Mutating a minibinder against a Kurthia ADP-ribosyltransferase

The target is an ADP-ribosyltransferase from Kurthia.

Target sequence: MKKQLIAFATICSLCIPQTTAYATTTLEQQNAAYNKLSVTNKSISVDVVDKKSLDVLRSFTLKANRVVEIKKDIPKLSGKQIIIKKKTQPTGTIFVTQEKKYTYSNKTKSMPAAQRNRFDRFEKKWNKTLTTNQRKSLKDYTRSGYVDINRTLRGLQPTSPKIDNRIKAIDHALLKFKSPYDFTVWRGTELKNFKYGLKNGKLAIGASYSDKGYLSTSLVRAGTIGFGYDALIRIQTPAGNYGAPVYKLSPYENEEEYLLKRGTKFVVTGIKKEKHRTVITINTIPTP

Starting binder sequence: MFEKLNKKIMENPDIFEEMVKQFHLMKNEGTGSIEELEKLAAKLGDSNVIDILEKFMEFRAEK

Structure prediction before any mutation:
Amino acid sequence: MKKQLIAFATICSLCIPQTTAYATTTLEQQNAAYNKLSVTNKSISVDVVDKKSLDVLRSFTLKANRVVEIKKDIPKLSGKQIIIKKKTQPTGTIFVTQEKKYTYSNKTKSMPAAQRNRFDRFEKKWNKTLTTNQRKSLKDYTRSGYVDINRTLRGLQPTSPKIDNRIKAIDHALLKFKSPYDFTVWRGTELKNFKYGLKNGKLAIGASYSDKGYLSTSLVRAGTIGFGYDALIRIQTPAGNYGAPVYKLSPYENEEEYLLKRGTKFVVTGIKKEKHRTVITINTIPTP
Amino acid sequence: MFEKLNKKIMENPDIFEEMVKQFHLMKNEGTGSIEELEKLAAKLGDSNVIDILEKFMEFRAEK
């Protein structure tokens, strides 16, 4: 039986030998009340194992492109320390994402005062750590520099020494801030543009999503009005995720902008059709 | 010009959300109503807001 210790922080997969031995992938659950299990390409049989006793508590199949919420779908396992083992399937990828408690209502037109005060304190502390070039680069990005920076990162134009300097400075600045707690951010976009971040443009629950550029988001839903016509992205960001509240540096402070670190990877965990708009929920995937 | 528009959007989110819906219907479904956009602009007391909003959406698309 082989165990990938590096896989605790990343996507786990394992080849099964042809004998009677079973290959397993051990996934440790940090917050059982909110853990989600998903698989992107094939259905996988799994055992849920009590972490202390090693007894098999339940066996089930994770169907392709389905998210199982332990609290909702298997409530008697909620709050238990468990291990998820891939039982018998030689292929497939298990994503473990945490759905964290979120502090903002999706009806909020502005940050509640208590939350604004918390973000303002964290922003002030973070801002003091910035070099002059880092602060200038973020101010440039939020005003108009996002055009050239994101087009370059997305492979739509060549780079230059100025653009490289801006990207390097922004990357270093965003590494200096970690999400202080779980919260939701919102992004308005076009559905066709979102699909460029999906493998083969296929929108489905369990699909992996990434953007090579910076993801500009708002801490409130209303801040997305005028960004795209037909897609609203609900982004669930756990504590410890890299990104920064940039709204004090922006000439558009009313957008309440939160800038995610580029290269953040996500899984699609919800799709909801509205009249003229698709609401897509994505959760961060831990990076190695 | 876009800072002033953004401030107006945050003060009137329901009106602007309906304006964006009309742009979507016109652009992507071949429906929607310029008359409805004009009624919404009249509620804001600003006849130029339709053109400015369209430019804002195009300018901000790379974000």
């Amino acid at each position: 039986m082989k165990k990938q210790l590096i896989a605790f922080a990343t996507i786990c997969s394992l080849c099964i030998p042809q004998t009677t031995a079973y290959a397993t992938t051990t996934l440790e659950q940090q917050n059982a009340a909110y853990n989600k299990l998903s698989v992107t390409n094939k259905s996988i049989s799994v055992d849920v194992v009590d972490k202390k006793s090693l007894d098999v508590l339940r066996s089930f199949t994770l169907k392709a492109n389905r998210v199982v919420e332990i609290k909702k779908d298997i409530p008697k396992l909620s709050g238990k320390q468990i291990i998820i083992k891939k039982k018998t399937q030689p292929t497939g990828t298990i994503f473990v994402t945490q759905e964290k408690k979120y502090t903002y209502s999706n009806k909020t037109k502005s940050m509640p005062a208590a939350q604004r005060n918390r973000f303002d304190r964290f922003e002030k502390k973070w801002n003091k750590t910035l070099t002059t070039n880092q602060r200038k680069s973020l101010k440039d990005y939020t005003r108009s520099g996002y055009v050239d920076i994101n087009r370059t990162l997305r492979g739509l134009q060549p780079t230059s020494p100025k653009i490289d300097n801006r990207i390097k400075a922004i990357d270093h600045a965003l590494l200096k801030f970690k999400s202080p707690y779980d919260f939701t951010v919102w992004r308005g976009t076009e559905l066709k543009n979102f699909k460029y971040g999906l493998k083969n443009g296929k929108l489905a629950i369990g699909a992996s999503y990434s953007d090579k550029g910076y993801l500009s988001t708002s801490l409130v839903r209303a801040g997305t009005i005028g960004f795209g016509y037909d897609a609203l992205i609900r982004i669930q960001t756990p504590a410890g995720n890299y990104g920064a509240p940039v709204y004090k540096l922006s000439p558009y402070e009313n957008e309440e902008e939160y800038l995610l670190k580029r290269g953040t990877k996500f899984v699609v965990t919800g799709i909801k059709k509205e009249k003229h708009r698709t609401v897509i929920t994505i959760n961060t995937i831990p990076t190695p | 010009m876009f800072e002033k528009l953004n401030k107006k959007i945050m003060e009137n989110p329901d009106i602007f959300e309906e304006m964006v819906k009309q742009f979507h219907l016109m652009k992507n479904e071949g429906t929607g109503s310029i008359e409805e956009l004009e009624k919404l602009a009249a509620k804001l007391g600003d006849s130029n807001v339709i053109d400015i909003l369209e430019k804002f959406m195009e300018f901000r698309a790379e974000k």

All structures are computed, and every binding outcome is a prediction from the modeled interface, not a measurement.

Round 1 puts H24->F/R60->L/E62->F into the starting binder, and predicted affinity is far lower. In the parent sequence, H24 on helix 2 lies against target Y229, D230 and H276, R60 on helix 4 forms a salt bridge with target E255, and E62 in the C-terminal tail forms another with target R151. Hydrophobic replacements cannot make those bridges, but the variant has no reliable modeled placement, and no single mutation can be blamed.

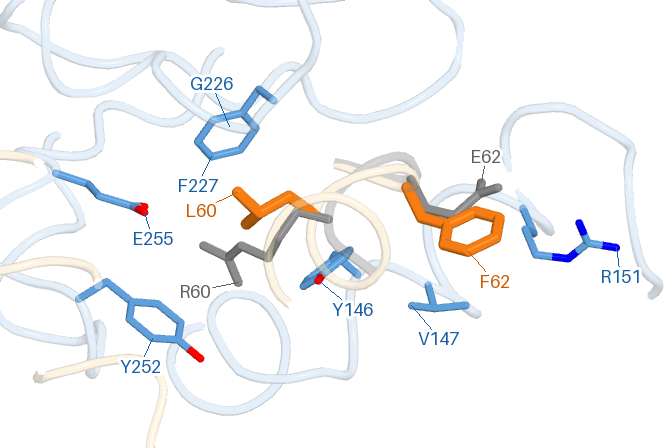
E62->F and R60->L near target Y146, R151, F227 and E255, with old side chains gray, new ones orange and target residues blue. These views use one predicted model apiece and draw its polar contacts as dashes; the description keeps to bonds found in a majority of the models.

Round 2 tries N6->H on helix 1, which is predicted to bind worse. The asparagine rests on target Y252, whereas the histidine sits against target N254 and E255. Farther off, binder K27 gains a salt bridge to target E190 and binder F23 leaves target Y229. The ring may fit here less easily than an amide, shifting the binder.

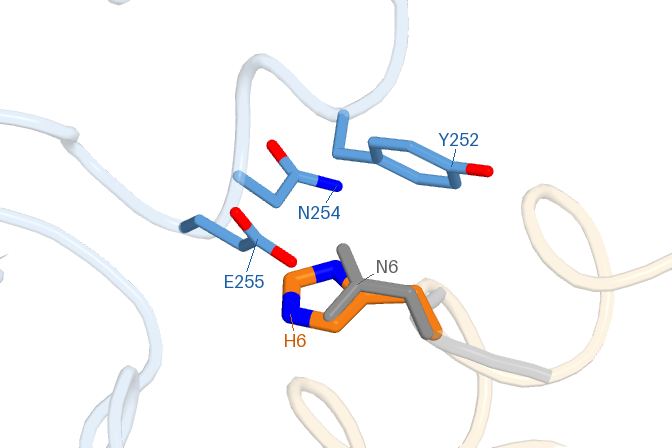
N6->H beside target Y252, N254 and E255.

In round 3, K21->D on helix 2 leaves predicted binding essentially unchanged. The aspartate keeps the lysine's contact with target H276 and adds salt bridges to target K275 and R277. The charges match, but surface ion pairs may only just repay the cost of shedding water. The mutation is not kept.

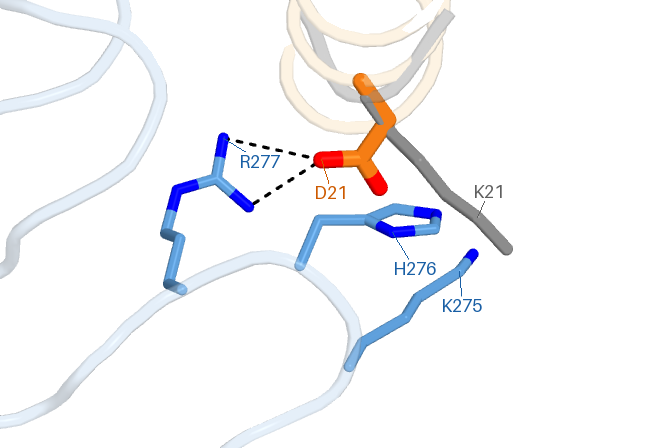
K21->D with target K275, H276 and R277.

Round 4, F59->L on helix 4, is predicted to be harmful. The phenylalanine lies against target S144 and Y146, with a backbone hydrogen bond to the latter. Leucine only grazes target Y146 and V147, and binder F23 and M57 lose target Y229. New contacts appear elsewhere, but the broad aromatic ring seems to seat this end of the helix better.

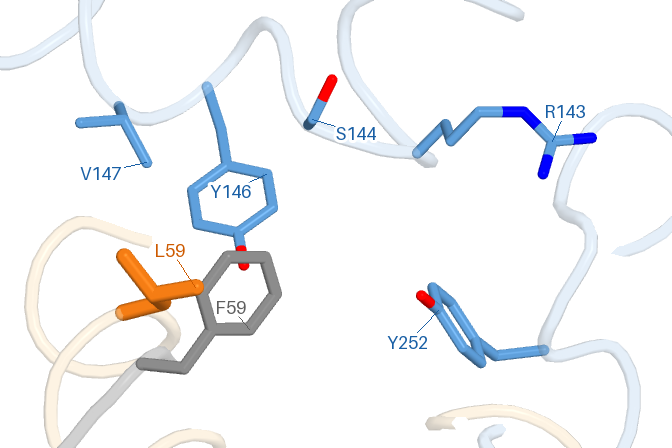
F59->L near target S144, Y146 and V147.

Round 5 makes V20->L on helix 2, and predicted binding is reduced. Valine just brushes the target loop from I225 to Y229, while leucine presses on both of those residues. Binder N6 gains a hydrogen bond to target E255, but binder K21, F23 and F56 lose target H276, Y229 and F227, respectively. I suspect the extra bulk props its neighbors off the surface.

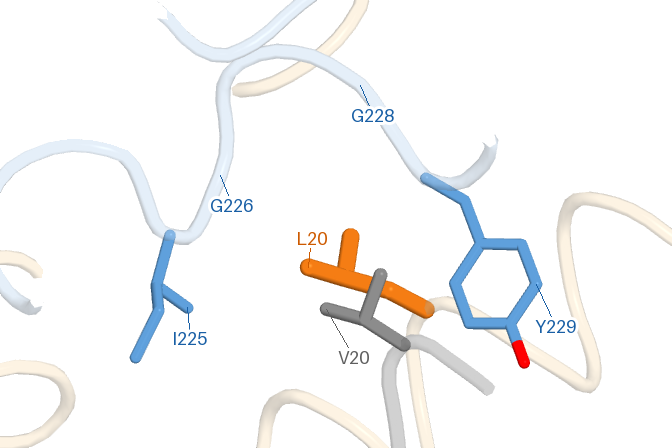
V20->L facing target I225, G226, G228 and Y229.

With F16->V/F23->D/K63->S, the round 6 variant is predicted to bind much worse. On helix 2 of the parent sequence, F16 skims target I225 and F23 rests on target Y229. The terminal K63 does much more: it lies along target Y146, S216 and F227, makes a backbone hydrogen bond to R187, and pairs with both E255 and E257. Losing that lysine is a plausible cause, though three simultaneous mutations and no dependable model of the complex leave this open.

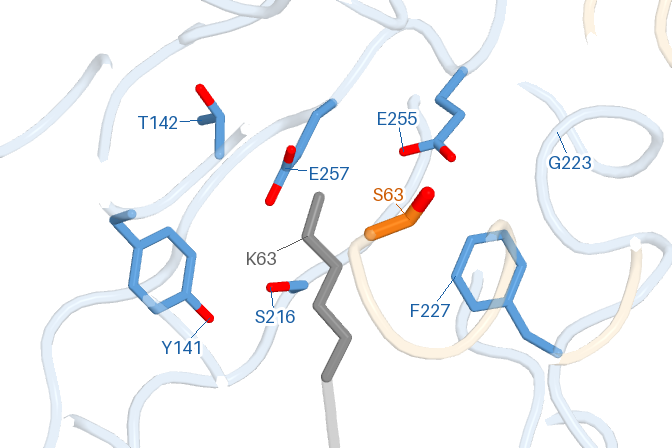
K63->S, with the variant laid onto the parent sequence's pose, among target S216, F227, E255 and E257.

Round 7 tests R60->Y alone, and predicted affinity is much lower. The arginine stretches along target F227 and Y252 and ends in a salt bridge to E255. Tyrosine could in principle pack with those rings, but it offers no positive charge, and the binder no longer settles into a convincing position.

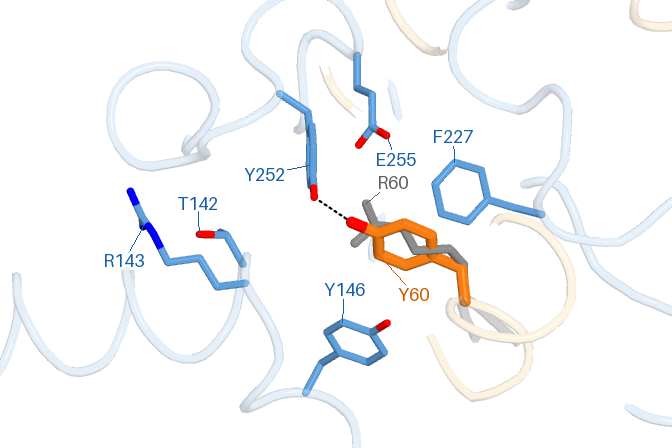
R60->Y near target Y146, F227, Y252 and E255.

Round 8 shortens a tail residue with E62->D, and predicted binding is improved. Both acids touch target Y146 and V147, form a salt bridge with R151, and make backbone hydrogen bonds to N150 and R154. Elsewhere, binder F56 loses target F227, so the contacts do not explain the gain. Perhaps the shorter side chain gives up less freedom to make the same bridge. This variant becomes the parent sequence.

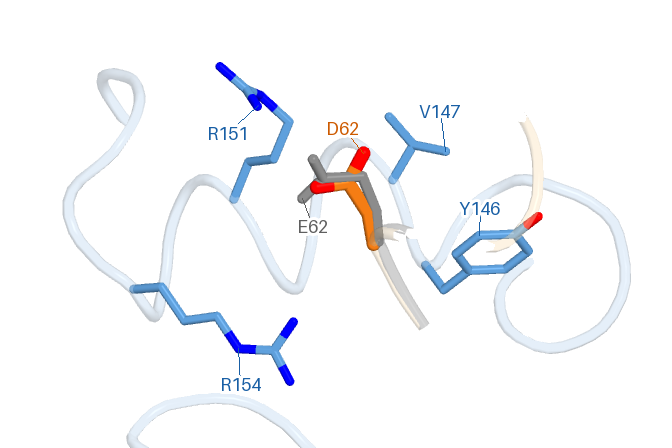
E62->D with target Y146, V147, R151 and R154.

In round 9, R60->E is predicted to be severely harmful. The model cannot place the binder with any certainty. An acid here would face target E255, the arginine's former partner, and probably repel it. With leucine, tyrosine and glutamate all appearing in much poorer variants, position 60 seems to need a long, positively charged side chain.

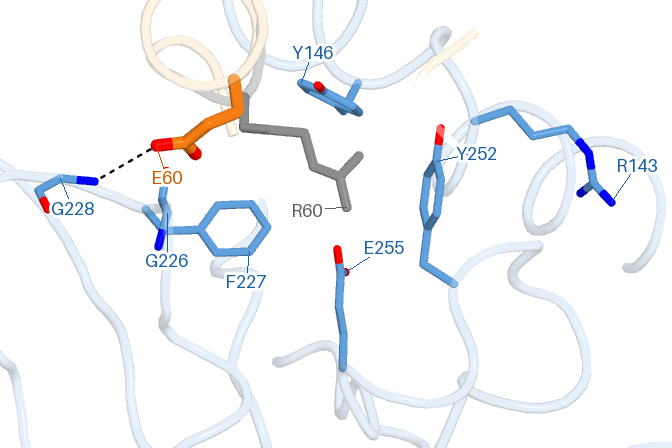
R60->E beside target F227, Y252 and E255.

Round 10 introduces K21->H, and predicted affinity is higher. Where lysine simply leans on target H276, histidine also hydrogen bonds to it. Nearby, binder E18 gains a salt bridge to target K275 and a hydrogen bond and packing with H276, while binder H24 lets go of H276. This small polar network probably accounts for the gain, and H21 joins D62 in the parent sequence.

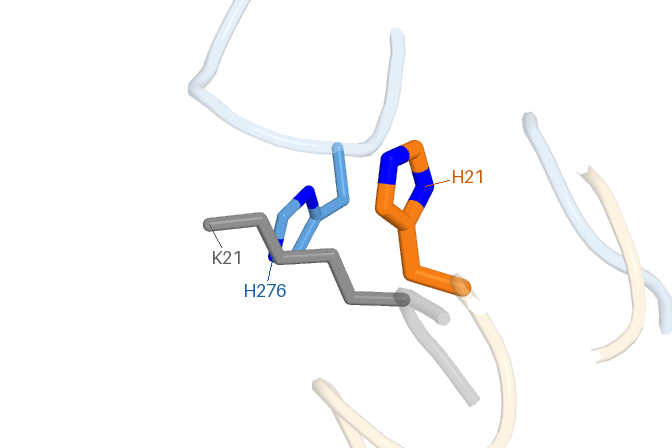
K21->H next to target H276.

Round 11, N6->Q, is predicted to be harmless but no help. In the current parent sequence, the asparagine makes only glancing contact with target Y252, N254 and E255. The longer glutamine reaches E255 and hydrogen bonds to it. Binder K63 gains a bond to the backbone of target T142, but binder F59 loses target S144 and binder D62 loses target V147. The changes appear to cancel, and N6 stays.

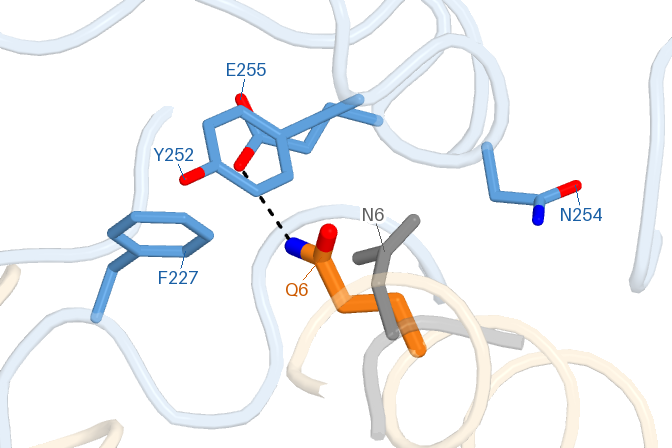
N6->Q among target Y252, N254 and E255.

Round 12 removes a charge from helix 2 with E17->Q, and predicted binding is about unchanged. The glutamate touches target I225 and forms a salt bridge with target R277. Glutamine loses that packing but holds R277 through a hydrogen bond, apparently an adequate substitute in this setting. The parent sequence keeps E17.

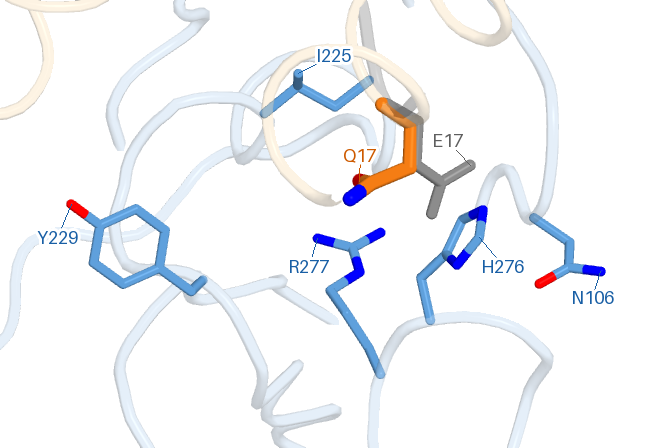
E17->Q with target I225, H276 and R277.

Round 13 combines V20->S/H21->K/F23->V on helix 2, and the variant is predicted to bind better. Before, V20 and F23 both rest on target Y229. Now S20 hardly reaches it, V23 has no lasting target contact, and the restored K21 lies across target Y229 and H276. Binder E18 loses its network, but binder E17 gains a salt bridge to target R221, binder L25 meets target H276, and binder N6 hydrogen bonds to target E255. Less bulk may let the helix settle differently, which would fit the leucine result at position 20, although no one mutation can take the credit. All three are carried forward.

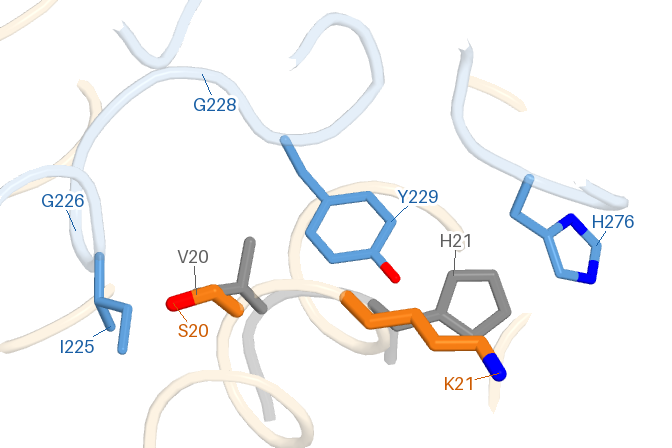
V20->S and H21->K near target I225, G226, Y229 and H276.

Round 14 applies E17->Q to this new parent sequence, and predicted binding is sharply reduced. The glutamate now pairs with both target R221 and R277. Glutamine holds neither, only touching target I225 and H276, while binder K21 and L25 lose H276 and binder H24 loses target D230. A charge that is dispensable in round 12 seems to have become an anchor once it engages both arginines, and the mutation is dropped.

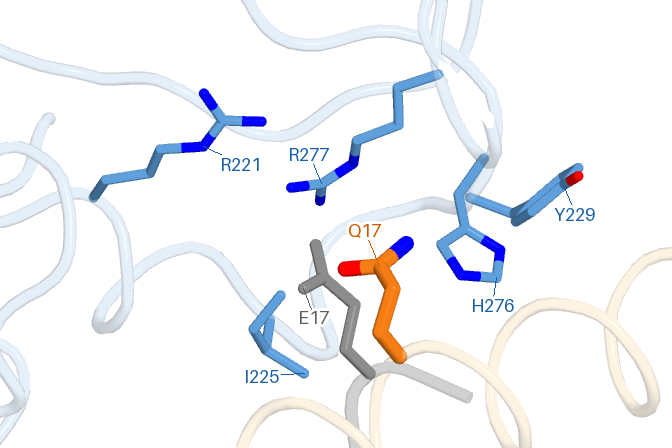
E17->Q among target R221, I225, H276 and R277.

The best design is the one from round 13. It differs from the start by V20->S/F23->V/E62->D, position 21 having returned to lysine. It is predicted to bind far better than the starting binder, and its interface is modeled with confidence.

Final binder sequence: MFEKLNKKIMENPDIFEEMSKQVHLMKNEGTGSIEELEKLAAKLGDSNVIDILEKFMEFRADK

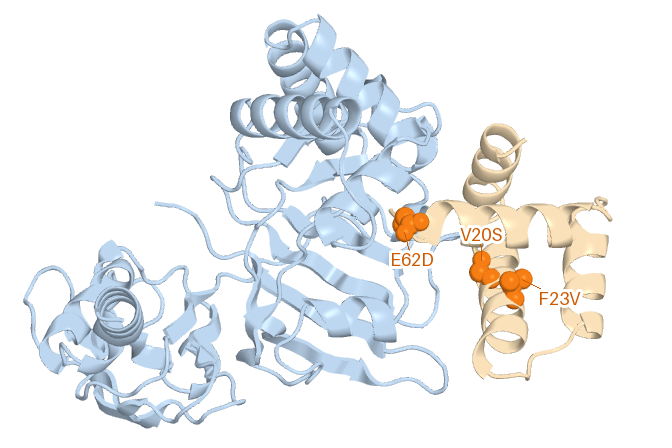
The whole final complex, with the target pale blue, the binder pale orange and the side chains of V20->S/F23->V/E62->D as orange spheres.

Against this target, the predictions favor a binder whose helix 4 and tail combine aromatic packing with matched charges. That means an aromatic ring at binder position 59 against target Y146, an arginine at 60 running past target F227 and Y252 to E255, and an acid at 62, preferably aspartate, for target R151. A lysine at 63 for target E255 and E257 probably belongs too, though it is never mutated alone.

On helix 2, they favor glutamate at 17, especially where it can reach both target R221 and R277. Small side chains at 20 and 23 do well together with lysine at 21, a fairly tolerant position facing target H276. On helix 1, an amide at 6 suits the patch around target Y252 and E255. The predictions argue against replacing R60, trading the ring at 59 for leucine, putting histidine at 6 or adding bulk at 20, and against assuming that a mutation tolerated in one parent sequence will be tolerated in the next.